User: How does this minibinder sit on its target, an N-acetyltransferase domain-containing protein?

Target: MTEYKDSLAESFKAGVTTVRNDKFHRYELHVDGELAVISQFLDKPGHIDFIHTETKPQFNGQGLAKVLAHFALDDVVASGKRIIPHCPYIAAYLKKHEGYEQDVDWPAEMPVGEPDNE

Starting binder: DKKEKVLEELRKIFRNLFKYYDRKNPEFREALKELFEFQLESNGLEDEFDEKDFEEFLEAVAAQ

The predicted pose of the binder on its target:
Amino acid sequence: MTEYKDSLAESFKAGVTTVRNDKFHRYELHVDGELAVISQFLDKPGHIDFIHTETKPQFNGQGLAKVLAHFALDDVVASGKRIIPHCPYIAAYLKKHEGYEQDVDWPAEMPVGEPDNE
Amino acid sequence: DKKEKVLEELRKIFRNLFKYYDRKNPEFREALKELFEFQLESNGLEDEFDEKDFEEFLEAVAAQ
Repeated sequence: MTEYKDSLAESFKAGVTTVRNDKFHRYELHVDGELAVISQFLDKPGHIDFIHTETKPQFNGQGLAKVLAHFALDDVVASGKRIIPHCPYIAAYLKKHEGYEQDVDWPAEMPVGEPDNE
Repeated sequence: DKKEKVLEELRKIFRNLFKYYDRKNPEFREALKELFEFQLESNGLEDEFDEKDFEEFLEAVAAQ
């Protein structure tokens, strides 16, 4: 078929799921049941503080961390909390994508120059 | 060799986070433990480390 809108669209989404896991303090993305991306956070009064995002090496380069970031940030806003982007990946995502400006509390800037650990 | 590279990457991540967070905070320690386990599993090292190893690693990084 040239295009069966319903059946082809469903096929393209197979295998990817996103979920919030409060027990492990993270948002998770799974591919065919395998945990592929995490975004760790701390759950503070009024804020979700993102601390680190990591993708398993075999899943690198597929845009999966971006999918998880979109899901996670929408979920935080829907829950009525604000975002603290201590996580470099989430911070970069927020600078490239509009829509969250009023929901973000940016951490204080580092002193002039880069952190020594970079 | 692979093990040492993974641990060095984790040291860099933890050291940076210690600039912002108190390692004595229970929620932060739990989040770090899950990150530690995820990184090890991602590299096939999950059977080489236990909770005591995580706590020793955490304190060793903090002592630097």

Model: It lays two helices across the target's strands. Binder I13, L17 and Y20, in the first helix, touch target H52, I51 and H86 respectively, while loop residue Y21 hydrogen-bonds to target D49 and H86. From the second helix, F28 rests on target L42 and I51, and F38 on target L35, I38, E54 and K56. All structures and binding effects here come from computer models, not measurements.

User: If N43Y were the only edit, would predicted binding stay the same?

Model: No, it would increase. In the second helix, N43 only grazes target P57, and tyrosine makes no lasting contact. The binder shifts, however, and its Y21 trades hydrogen bonds to target D49 and H86 for ones to Q40 and the H25 backbone. The benefit may be indirect. N43Y enters the baseline, the best design so far.

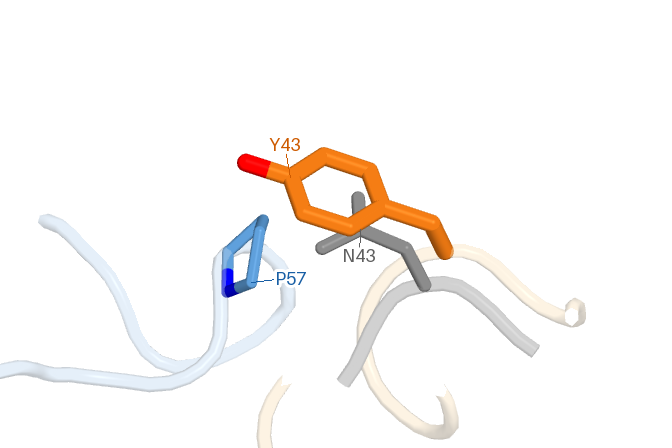
N43Y near target P57, with the old side chain gray, the new one orange and the target blue. Each close-up shows one of several predicted models, with close polar atoms joined by dashes; a bond that most other predictions lack is treated as absent in the text.

User: Consider I13P/E30P. Does it raise, lower or preserve predicted binding?

Model: It lowers it sharply. Position 13 loses target H52, and position 30 still touches target F24 but gives up a salt bridge to K23. Proline lacks a backbone hydrogen-bond donor, so it may also disturb both helices.

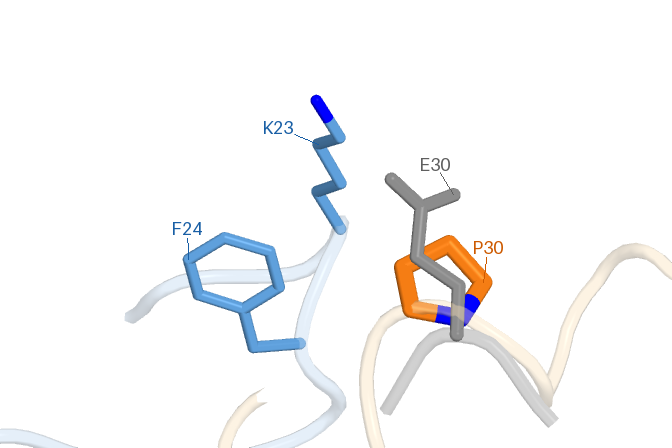
E30P beside target K23 and F24.

User: Does F38N/S42Q leave modelled binding intact?

Model: No, it severely impairs it. The baseline has F38 against target L35, I38, E54 and K56, and S42 against target P57, but the variant cannot be placed reliably. Replacing a large nonpolar ring with a small amide is a plausible cause, though S42Q may contribute.

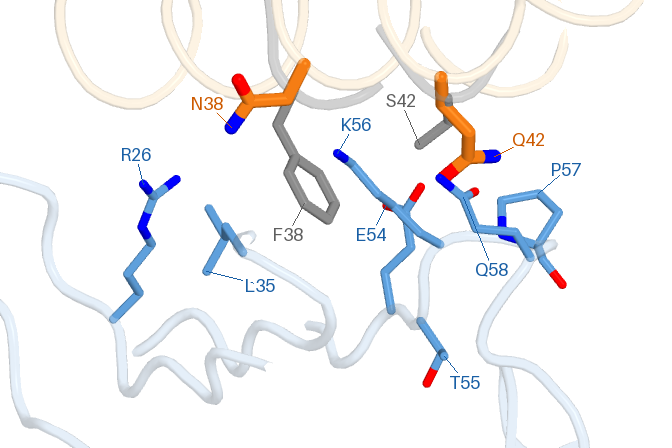
F38N/S42Q overlaid on the earlier pose, near target L35, E54, K56 and P57.

User: Is Y21L/F28W predicted to be beneficial, detrimental or neutral?

Model: Strongly detrimental. Leucine keeps only target L42, losing the tyrosine's hydrogen bonds and its contacts with target H25, F41 and I51. W28 adds target F41, which apparently cannot compensate, or its bulk may be a problem in itself.

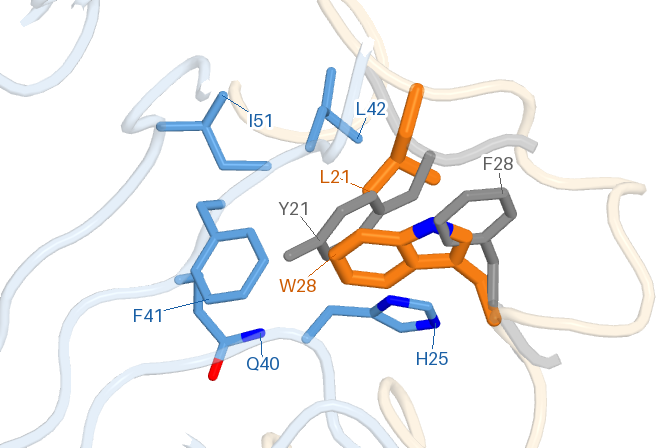
Y21L/F28W among target H25, Q40, F41, L42 and I51.

User: Does Y20F/F28W lose predicted affinity?

Model: Yes, a great deal. Both rings keep their target partners, I51 and H86 for position 20, H25 and L42 for position 28. Binder Y21, though, loses hydrogen bonds to the target backbone at H25 and F41. Tryptophan may crowd it, but F28W is never tried alone.

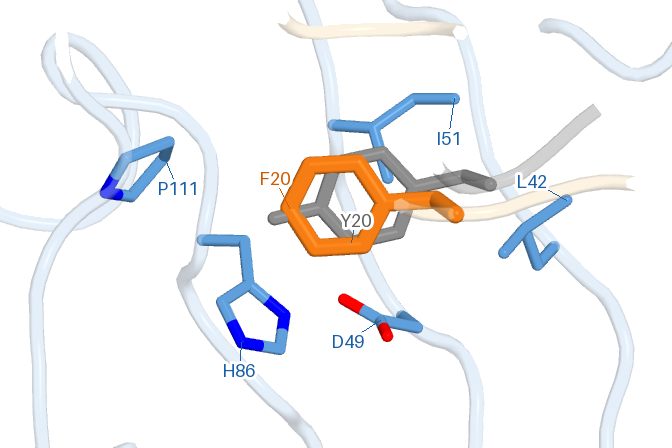
Y20F near target I51 and H86.

User: Is Y21Q/Q39N harmful or helpful to the modelled complex?

Model: Very harmful. Q21 touches only target L42, as leucine did, suggesting that a polar tip cannot replace the ring. In the second helix, the shorter N39 still hydrogen-bonds to target E54 but no longer lies against it.

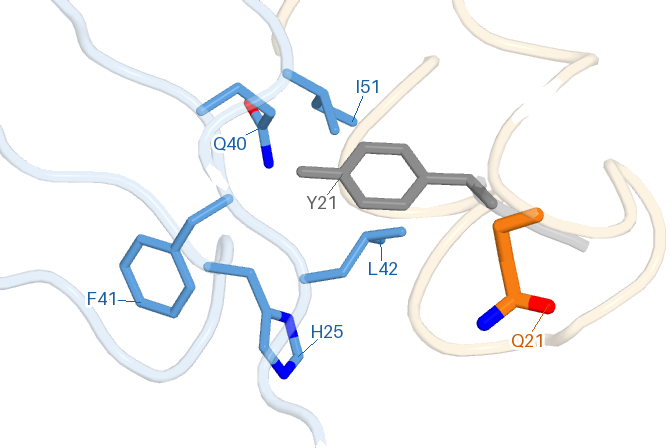
Y21Q with target H25, Q40, F41, L42 and I51.

User: With L35I alone, would predicted binding match the baseline?

Model: No, it would decrease. Binder L35, in the second helix, only brushes the target, whereas isoleucine meets target Q40 and H52. The binder shifts, and its Y21 returns to target D49 and H86. Isoleucine branches close to the backbone, which may suit this helix less well.

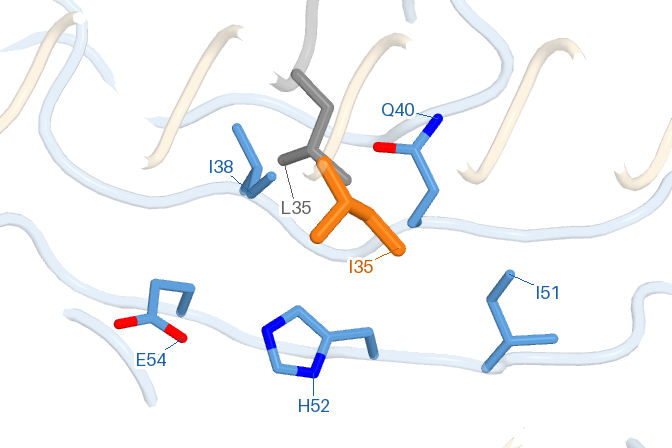
Binder edit L35I near target Q40 and H52.

User: What does Y20W/Y21F do to predicted binding?

Model: It lowers it greatly. W20 adds target L42 to its contacts. F21 stays against target H25, L42 and I51 but loses F41 and, lacking a hydroxyl, the hydrogen bonds. Either crowding or those losses could be responsible.

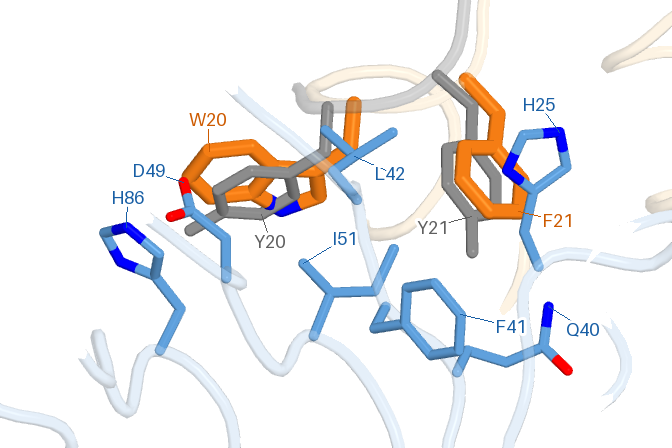
Y20W/Y21F with target H25, L42, I51 and H86.

User: Does modelled binding survive Y21F/N25D?

Model: Yes, and it improves. In a shifted pose, F21 lies against target L42, D49, I51 and H86. Loop position 25, previously without a steady partner, forms a salt bridge to target K44. Binder E27 gains target L42 and D43, including a backbone hydrogen bond, and also pairs with K44. Matching that lysine's positive charge plausibly helps, though neither edit is isolated. The tyrosine hydroxyl appears dispensable in this setting, and both edits join the baseline.

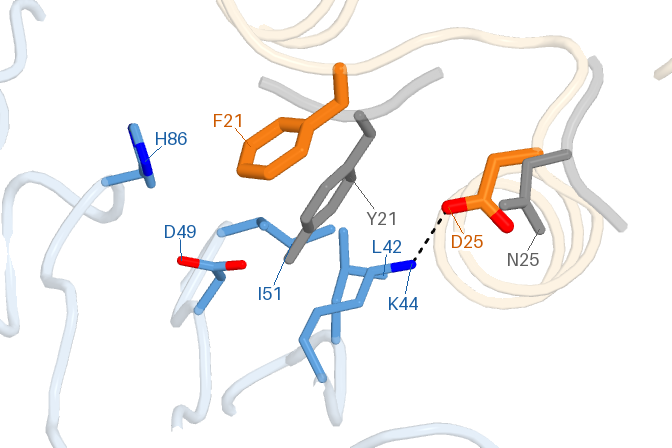
Y21F/N25D near target L42, K44, D49, I51 and H86, with the old binder overlaid on the new pose.

User: Which label fits the prediction for L35F: beneficial, detrimental or neutral?

Model: Detrimental, by a wide margin. Leucine now touches target H52, and phenylalanine adds target I38 and Q40. But the binder moves, its F21 leaves target D49 and H86, and its D25 loses target K44. As with isoleucine, local gains seem to disturb the wider fit.

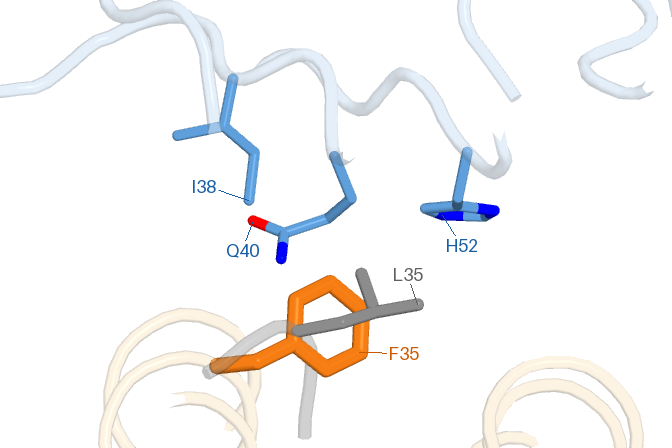
Binder edit L35F against target I38, Q40 and H52.

User: Is Y20M expected to cost affinity?

Model: Yes, affinity is predicted to fall. Both side chains touch target H86, so the contacts do not explain why. A rigid ring may fit the histidine better than a flexible chain.

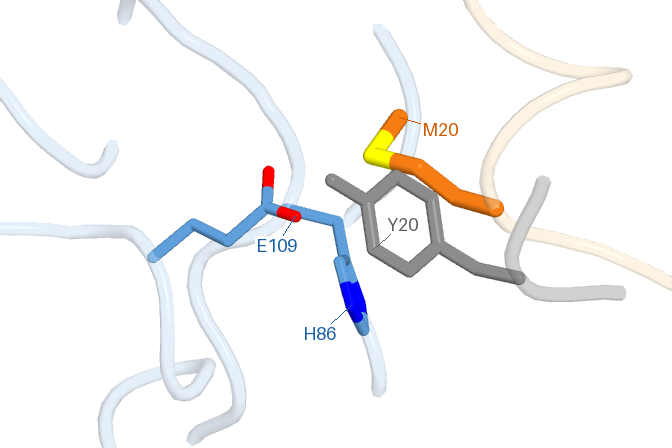
Y20M near target H86 and E109.

User: Does E27R harm or help the modelled complex?

Model: It harms it badly. Glutamate, in the second helix, touches target L42, hydrogen-bonds to the D43 backbone and pairs with K44. Arginine loses all this and merely skims target H25. The binder shifts and its D25 loses the lysine too, consistent with repulsion between positive charges.

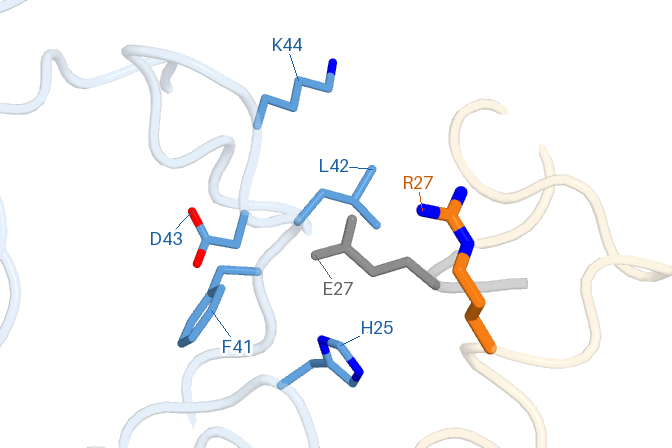
E27R with target H25, L42, D43 and K44.

User: Would L17Y/E27D leave predicted binding unchanged?

Model: No, it would drop steeply. Y17 keeps target I51 and adds hydrogen bonds to its backbone and to target H52. D27 remains negative, yet loses target D43 and K44, and the salt bridge from binder D25 also goes. Aspartate may be too short, although the bulkier Y17 could share the blame.

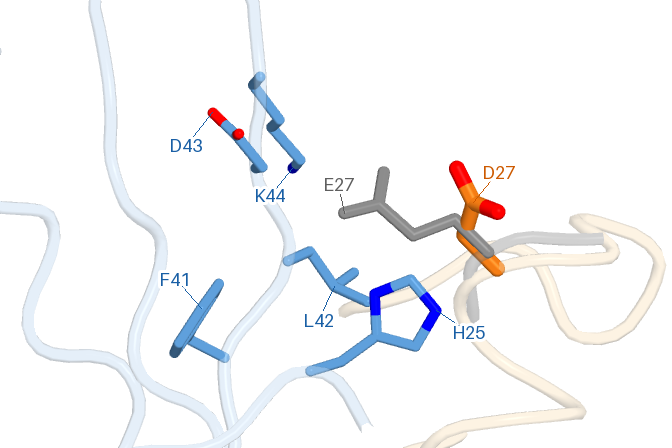
E27D near target L42, D43 and K44.

User: Consider F28Y/F38L. Is predicted binding raised, lowered or preserved?

Model: Greatly lowered, and no dependable pose emerges. F28 had rested on nonpolar target L42 and I51, where a hydroxyl may be unwelcome. Leucine may be too small to span the target patch from I38 to K56 that F38 covered.

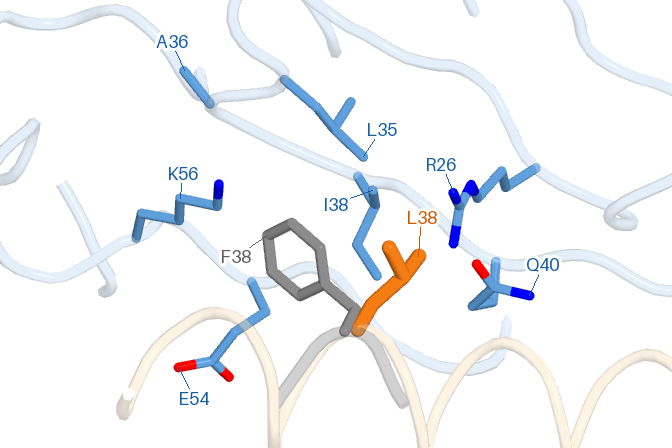
F38L overlaid on the earlier pose, near target L35, I38, E54 and K56.

User: Does E34W/E41W leave modelled binding intact?

Model: Yes, essentially untouched. In the second helix, W34 meets target F24 as glutamate did. Position 41 goes from grazing target K56 to resting on it and on target L35. The extra surface brings no clear predicted gain, so the baseline stands.

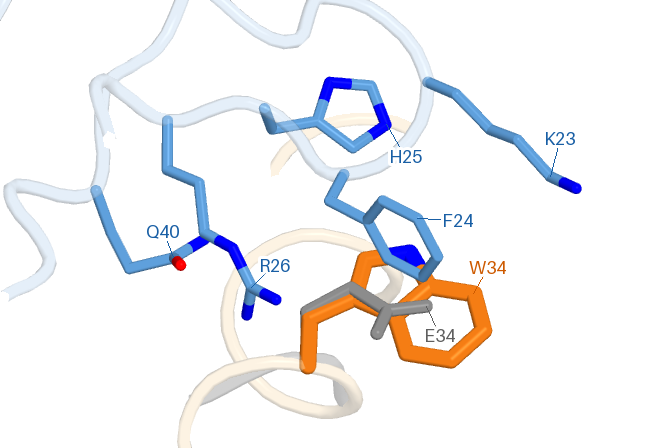
E34W near target F24.

User: Is E30D/A31R beneficial, detrimental or neutral in the prediction?

Model: Heavily detrimental. The shorter D30 loses its hydrogen bond and contact with target H25. R31 keeps the backbone hydrogen bond to target Q40 and adds L42, but binder E27 loses target L42 and its D43 hydrogen bond, and binder D25 loses target K44. Arginine may crowd a space that suits alanine.

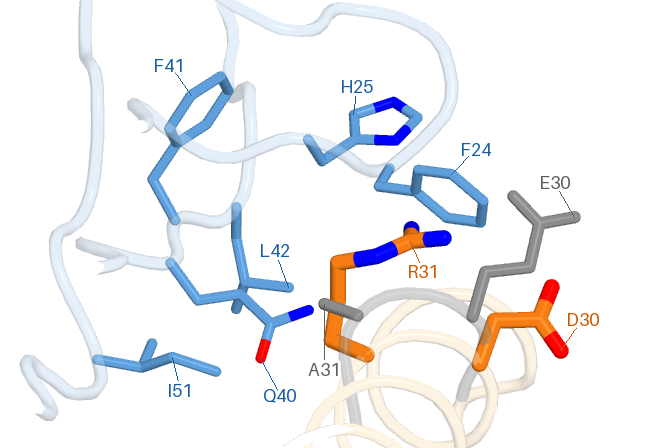
E30D/A31R with target H25, Q40 and L42.

User: Which design comes out best overall?

Model: The one carrying Y21F/N25D/N43Y, predicted to bind far better than the start. Its interface is modelled with confidence, and its Y43 now touches target P57.

Final binder: DKKEKVLEELRKIFRNLFKYFDRKDPEFREALKELFEFQLESYGLEDEFDEKDFEEFLEAVAAQ

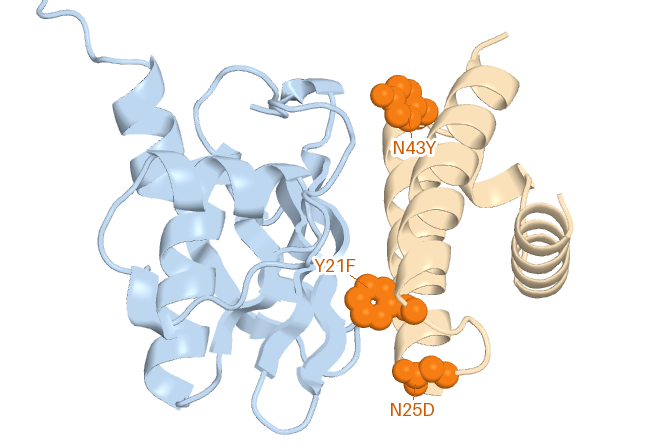
The final complex, target pale blue and binder pale orange, with the side chains changed by Y21F/N25D/N43Y as orange spheres.

User: What does this target want from a binder?

Model: The predictions favor nonpolar cover for its strands: binder I13 and L17 on target H52 and I51, F21 and F28 over target L42 and I51, and F38 against target L35, I38, E54 and K56. They also favor tyrosine at binder 20 by target H86, leucine at 35 and tyrosine at 43.

Near target K44 they favor negative charge, with aspartate at binder 25 and glutamate at 27. Binder E30 and a small A31 appear to suit target H25.

They disfavor arginine at binder 27, prolines in the helices, shortened acids at 27 or 30, and loss of the rings at 20, 21 or 38. Much of this rests on paired edits, so individual roles remain inferences. Added bulk is no dependable gain: it is tolerated at binder 34 and 41, but predicted binding falls in every variant that enlarges 17, 20, 28, 31 or 35.